Q: What is the target?

A: It is a transposase from Bacteroidota, or possibly one domain of it. The binder is a nanobody.

Q: These are the starting sequences.

Target: MIGSNTRVCIYPKDVQRITGKTYRQARLYLNKVKDNLNKEPHQLISIEEFCGYSGLQMEHVLRCIVG

Nanobody: DVQLVESGGGLVQAGGSLRVSCAASGRTDSVDVYGWFRQAPGKEREFVAAINAFTDVTYYADSVKGRFTISRDSAKNTVYLQMNSLKPEDTAVYYCAAGLRFNRGTVPPPEKYNYWGQGTQVTVSS

This is the structural model for those sequences.
């Protein structure tokens, strides 16, 4: 399933759940990820992109994402 | 405007253990990666370990895997390097470094780290 064409996006609330950081810290981190991927602020970040940048295992991240 | 101060270096016998610390101050909320590097006399500075400042994912050079552990205490803004099973080859000045960007899950090369400490000497005698 890793590397399929299906994408699930990650949001600041998900990052909070995964890492225990504040919402502001999570949002700022995702902005850094977007900047490194040359994305505009309105563009979404996939879980695959987040895992690749952060070094977190995709299977562990997927367990923390609810809904 | 991140300042880094290493401490905890010293003389230790081979097989022994030592923990070095790196106290970070200033705009530490901007730091994306902390790293430990070392430089032996007459050699290039080499990567030892790194930790993602947001996720705490760790990375190690092959030469230290299983013997060294990088960790952080975010409340104290302090990064640690626990060094076990020390060998004379581990003798070096150990430098703490901080980078503002952790590029795509890879440890940044030395030139990408924005801030460096003064170093702390670790000497391992036989």
């Amino acid at each position: 399933m890793i590397g399929s064409n299906t994408r699930v996006c990650i949001y600041p609330k998900d990052v909070q759940r995964i890492t225990g950081k504040t919402y502001r810290q999570a949002r700022l981190y995702l902005n850094k990820v977007k900047d490194n991927l040359n994305k505009e602020p309105h563009q979404l970040i996939s879980i695959e992109e987040f895992c690749g940048y952060s070094g977190l295992q995709m299977e562990h991240v997927l367990r923390c994402i609810v809904g | 405007d991140v300042q880094l101060v290493e401490s905890g270096g010293g003389l230790v016998q081979a097989g022994g253990s030592l923990r070095v610390s790196c106290a970070a101050s200033g705009r530490t909320d901007s730091v994306d990666v902390y790293g430990w590097f070392r430089q032996a006399p007459g050699k290039e500075r080499e990567f030892v370990a790194a930790i993602n400042a947001f996720t705490d994912v760790t990375y190690y050079a092959d030469s230290v895997k299983g013997r060294f552990t990088i960790s952080r205490d975010s409340a104290k803004n302090t990064v640690y390097l626990q060094m076990n099973s020390l060998k004379p080859e581990d003798t070096a000045v150990y430098y703490c470094a901080a980078g503002l960007r952790f590029n795509r899950g890879t440890v940044p090369p030395p030139e990408k780290y924005n801030y460096w400490g003064q170093g702390t000497q670790v000497t391992v005698s036989s």

Where is the site?

A: It is a mostly helical patch of the target, taking in Val15, Thr19, Lys21, the stretch from Gln25 to Asn36, and Cys51 to Leu56. Numbering is sequential along each chain, with no antibody scheme. All structures and outcomes here are computed rather than measured.

Q: Do L100S, R101I and N103V in CDR3 improve binding, or are they a liability?

A: They improve predicted binding and are carried forward. Binder Arg101 hydrogen-bonds to target Asn36, whereas Ile101 lies against target Tyr53, a plausible nonpolar partner. Positions 100 and 103 make little contact either way. Elsewhere, binder Asp32 and Phe102 lose hydrogen bonds to Tyr53, while binder Asn52 gains one to its backbone. No single substitution can take the credit.

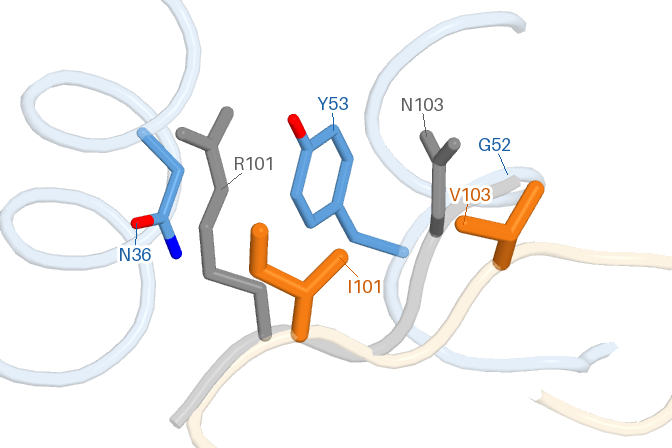
R101I and N103V near target Asn36, Gly52 and Tyr53, with old side chains gray, new ones orange and target residues blue. Each close-up shows one of several predicted models, with close polar atoms joined by dashes; the description keeps to bonds found in a majority of the models.

Q: Do N52K and F54Y in CDR2 leave binding unchanged?

A: No, predicted binding falls sharply, with no reliable pose. In the best design so far, binder Asn52 hydrogen-bonds to the backbone of target Tyr53 and Ser54, and binder Phe54 nestles among target Val15, Thr19, Lys21, Gln25 and Tyr29. Lysine's charge or tyrosine's hydroxyl may be hard to accommodate.

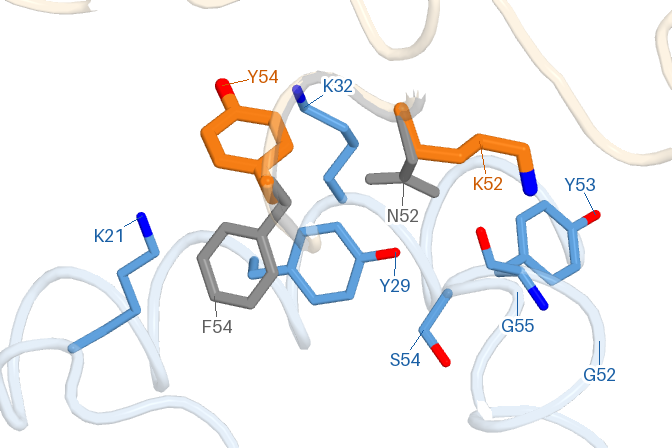
N52K and F54Y overlaid on the earlier pose, near target Lys21, Tyr29, Tyr53 and Ser54.

Q: Is the variant with N52Q and V57K in CDR2 and R104K in CDR3 an upgrade or a downgrade?

A: A large predicted downgrade, with no trustworthy placement. It alters binder Asn52's hydrogen-bonding reach, puts a charge where binder Val57 meets target Gly55 and Leu56, and replaces the arginine resting on target Gly52. Any of these could be responsible.

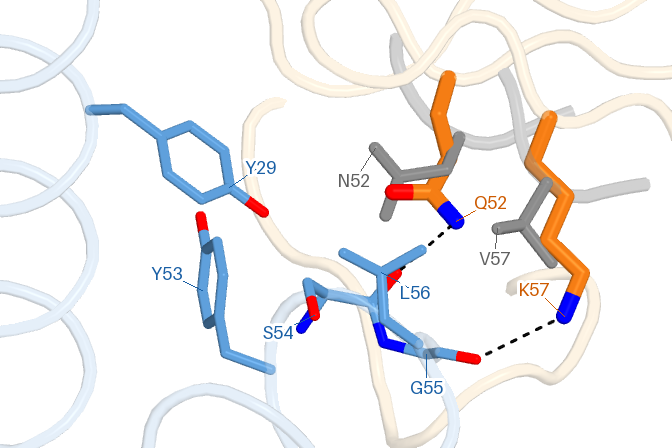
N52Q and V57K near target Tyr53, Ser54, Gly55 and Leu56.

Q: What verdict would you give N52I in CDR2 with G99A in CDR3?

A: Favourable; predicted binding goes up, and both are kept. Binder Ile52 exchanges asparagine's hydrogen bonds for packing against target Ser54, so those bonds appear dispensable. Position 99 has no lasting contact before or after, though alanine might stiffen the loop.

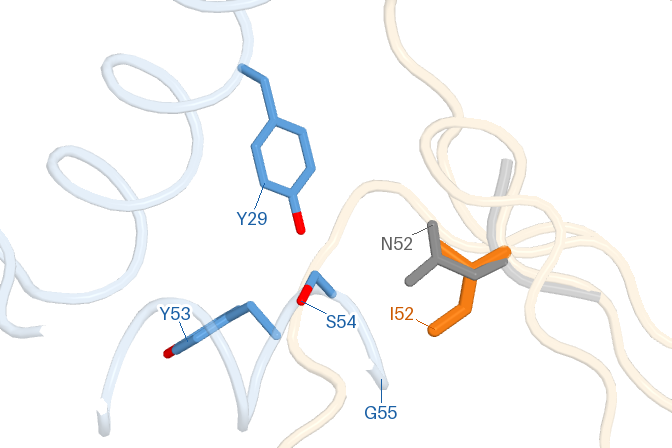
N52I near target Tyr29, Tyr53, Ser54 and Gly55.

Q: Do V31P in CDR1 and F102L in CDR3 help, or are they a liability?

A: They help in the prediction, and both stay. Binder Phe102 only grazes target Tyr53, while the smaller Leu102 fits against target Tyr29, Lys32 and Tyr53. Pro31 loses valine's faint contact with Lys32. Binder Arg104 reaches target Glu49 but loses a backbone hydrogen bond, as does binder Phe54, and Ile101 leaves Tyr53. Leucine's fit is a plausible but unproven cause.

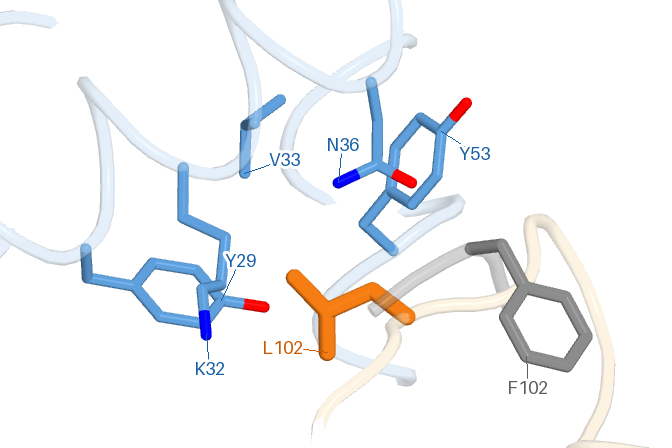
F102L near target Tyr29, Lys32 and Tyr53.

Q: Do I52Q in CDR2, with L102F and G105L in CDR3, leave binding unchanged?

A: No, modelled binding drops steeply. Binder Gln52 gains a hydrogen bond to the backbone of target Ser54, and Leu105 keeps glycine's backbone bond to target Gly52 while adding packing. However, binder Phe102 holds only target Tyr53, giving up Tyr29 and Lys32, and binder Arg104 loses its packing on target Glu49 and Gly52. The losses may outweigh the gains.

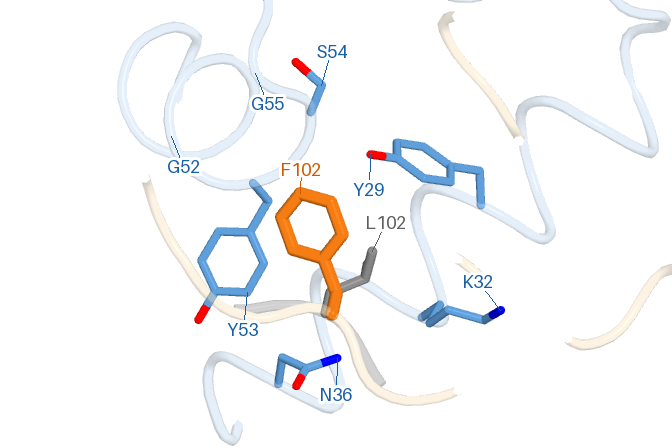
L102F near target Tyr29, Lys32, Gly52 and Tyr53.

Q: Is P109L in CDR3 an upgrade or a downgrade?

A: A large predicted upgrade, and it is carried forward. Neither residue makes lasting contact with the target, but the pose shifts. Binder Ile101 gains target Tyr29 and Lys32, and binder Ser30 forms a backbone hydrogen bond to that lysine. Binder Asp32 loses its salt bridge to the same lysine, and Leu102 leaves Tyr29. Removing proline's constraint may let the loop settle differently.

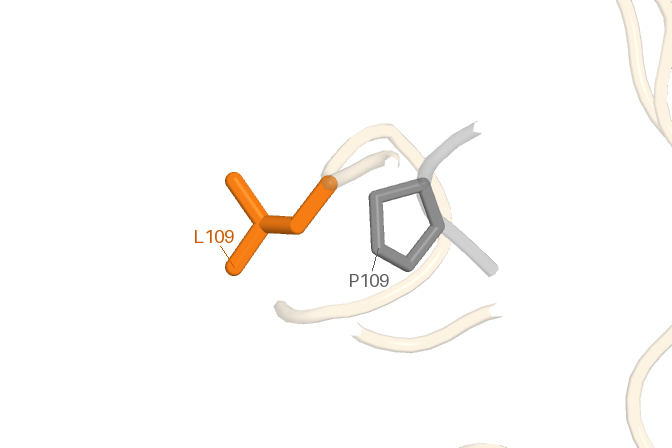
P109L, with no target residue close enough to be drawn.

Q: What is your verdict on F54M, T55V and Y59G in CDR2?

A: Strongly unfavourable; predicted binding goes down and the pose becomes uncertain. Methionine replaces the binder ring lying against target Val15, Lys21, Gln25 and Tyr29. Valine lacks the hydroxyl that suits binder Thr55 to hydrogen-bonding with the backbone of target Ser54. Binder Tyr59 only brushes target Gly55. Their effects cannot be separated.

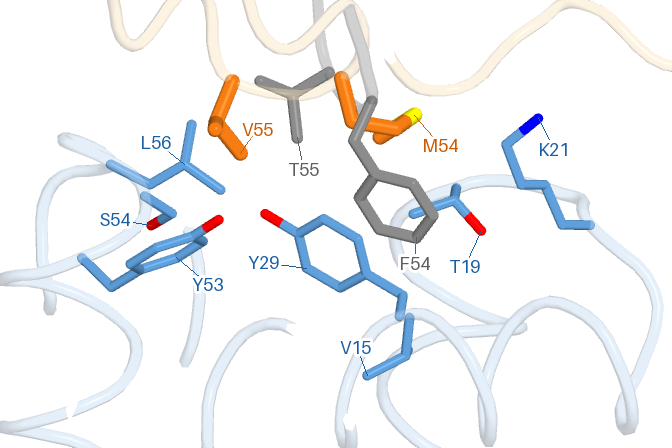
F54M and T55V near target Val15, Lys21, Tyr29, Ser54 and Leu56.

Q: Does I52K in CDR2 improve binding, or is it a liability?

A: It is a serious predicted liability, leaving no dependable pose. Binder Ile52 only skims target Tyr53 and Ser54, so lost contact explains little. A long, charged side chain probably fits badly beside this stretch of backbone.

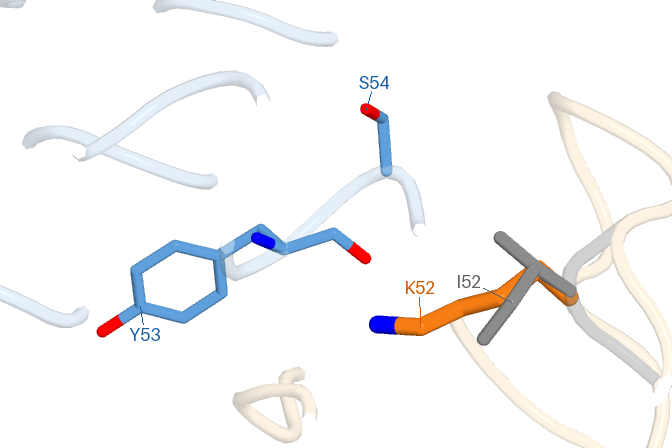
I52K overlaid on the earlier pose, beside target Tyr53 and Ser54.

Q: Does F54V in CDR2 leave binding unchanged?

A: No, predicted binding plummets, and the binder has no settled position. This isolates the loss of binder Phe54. Valine is also hydrophobic, but probably too small to span target Val15, Lys21, Gln25 and Tyr29.

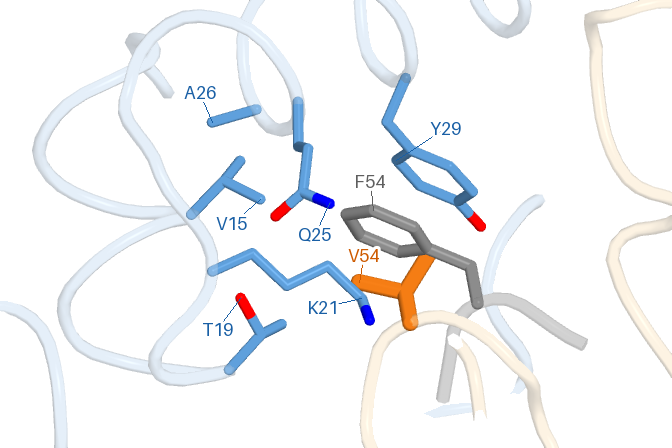
F54V near target Val15, Lys21, Gln25 and Tyr29.

Q: Is P31V in CDR1, with S100L and L102F in CDR3, an upgrade or a downgrade?

A: A large computed downgrade. Binder position 31 still grazes target Lys32, Leu100 gains a backbone hydrogen bond to it, and binder Asp32 regains its salt bridge. Binder Phe102 sits more firmly on target Tyr53 than leucine does. But binder Ile101 loses target Tyr29, Lys32 and Val33, suggesting that its packing matters more than the added polar contacts.

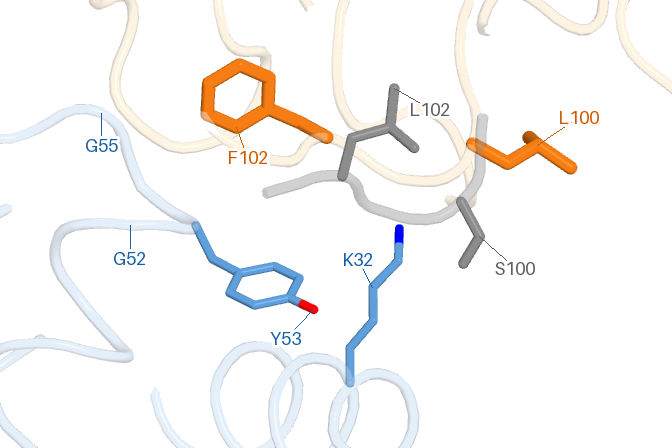
S100L and L102F near target Lys32, Gly52, Tyr53 and Gly55.

Q: How would you judge F54N in CDR2 with S100K in CDR3?

A: Very unfavourable in the prediction, with no credible pose. Small, polar asparagine is unlikely to reproduce binder Phe54's packing against target Val15 and Tyr29. Binder Ser100 lightly touches target Lys32, so lysine there might add charge repulsion.

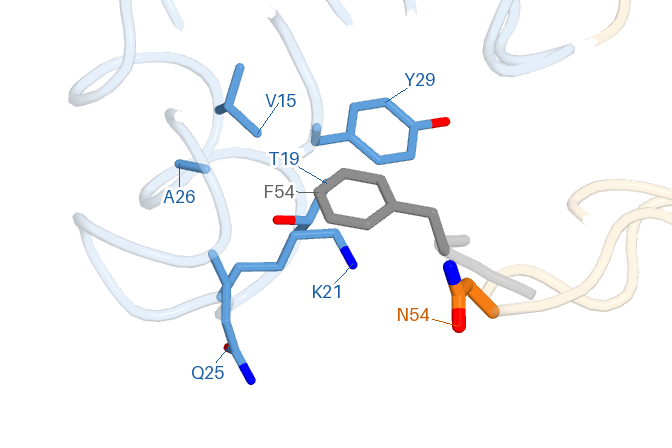
F54N near target Val15, Lys21, Gln25 and Tyr29.

Q: Do F54L in CDR2 and L102W in CDR3 help, or are they a liability?

A: They are a major predicted liability, and the pose is unresolved. Leucine lacks the flat face that binder Phe54 offers around target Tyr29. Tryptophan adds bulk where binder Leu102 now just brushes target Gly52 and Tyr53. Either could be at fault.

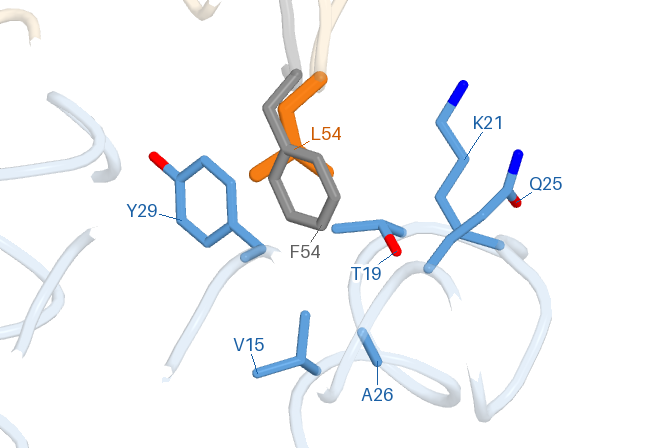
F54L near target Val15, Lys21, Gln25 and Tyr29.

Q: Do F54I in CDR2 and R104Y in CDR3 leave binding unchanged?

A: No, expected binding falls heavily, with no reliable placement. Binder Phe54's ring is lost again. Binder Arg104 hydrogen-bonds to the backbone of target Cys51, Gly52, Gly55 and Leu56. Its bond to Gly52 uses its own backbone, but tyrosine is unlikely to match the others, which suit arginine's several donors.

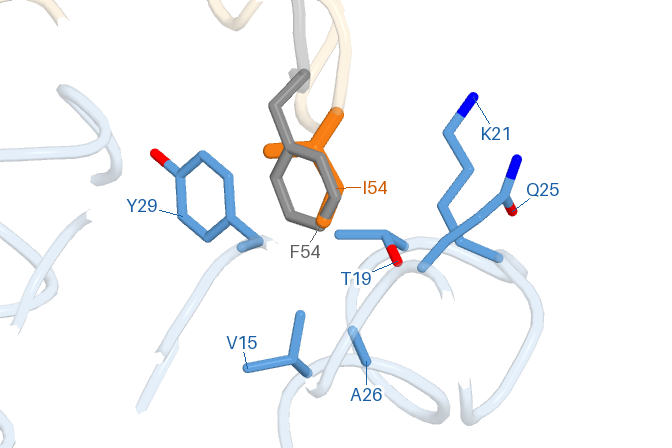
F54I near target Val15, Lys21, Gln25 and Tyr29.

Q: Is P31V in CDR1 with S100N in CDR3 an upgrade or a downgrade?

A: Neither; it is a predicted sideways move, and is not kept. Both binder positions only graze target Lys32 before and after, and Ser30's backbone hydrogen bond to it disappears at little apparent cost. This hints that the earlier loss with P31V, S100L and L102F comes from CDR3.

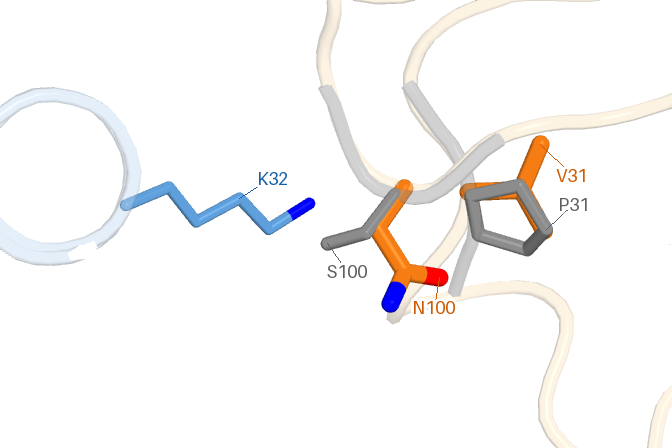
P31V and S100N near target Lys32.

Q: What verdict would you give I52N in CDR2, with I101K and V103T in CDR3?

A: Strongly unfavourable; predicted binding goes down and no pose is convincing. Lysine puts a charge where binder Ile101 lies among target Tyr29, Lys32, Val33, Asn36 and Tyr53. Threonine adds polarity where binder Val103 meets target Gly52 and Tyr53. Binder Ile52 makes little contact, and earlier designs tolerate asparagine there, so CDR3 is the likelier cause.

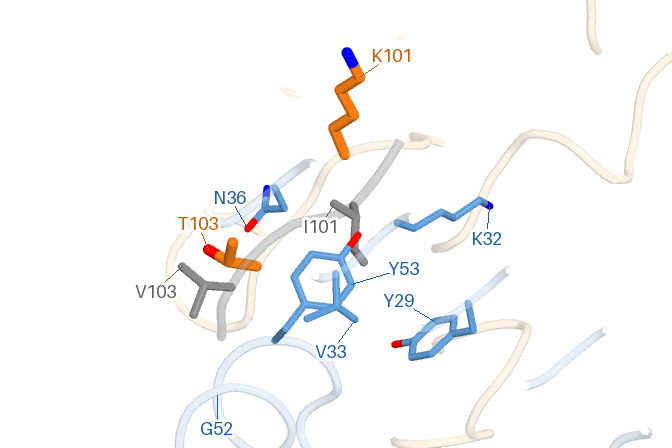
I101K and V103T near target Tyr29, Lys32, Val33, Asn36, Gly52 and Tyr53.

Q: Which design is best overall?

A: The one carrying V31P, N52I, G99A, L100S, R101I, F102L, N103V and P109L. Its predicted binding is far better than the starting design's, and its modelled interface is confident.

Final nanobody: DVQLVESGGGLVQAGGSLRVSCAASGRTDSPDVYGWFRQAPGKEREFVAAIIAFTDVTYYADSVKGRFTISRDSAKNTVYLQMNSLKPEDTAVYYCAAASILVRGTVPLPEKYNYWGQGTQVTVSS

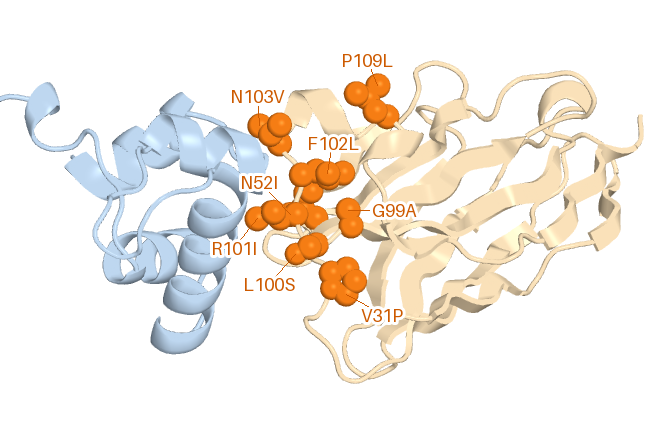
The final complex, with the target pale blue, the binder pale orange and side chains that differ from the start as orange spheres.

Q: What does this target want from a binder?

A: The predictions favour nonpolar packing supported by hydrogen bonds to the target's backbone. In CDR2, they favour phenylalanine at 54 against target Val15, Lys21, Gln25 and Tyr29. Every variant replacing it fares far worse, although only valine is tested alone. Beside it, binder Thr55 offers a hydroxyl to target Ser54, and Val57 rests on target Gly55.

In CDR3, they favour compact hydrophobic side chains: Ile101 between target Tyr29 and Tyr53, and Val103 against target Gly52 and Tyr53. Binder Arg104 supplies donors to the target backbone from Cys51 to Leu56. Leucine is preferred to proline at 109, apparently through an indirect effect.

The predictions argue against lysine at binder position 52. On evidence from combined substitutions only, they also discourage glutamine there, a positive charge at 101, aromatic bulk at 102 and replacing Arg104. Extra polar contacts do not appear to make up for disturbed packing around Ile101.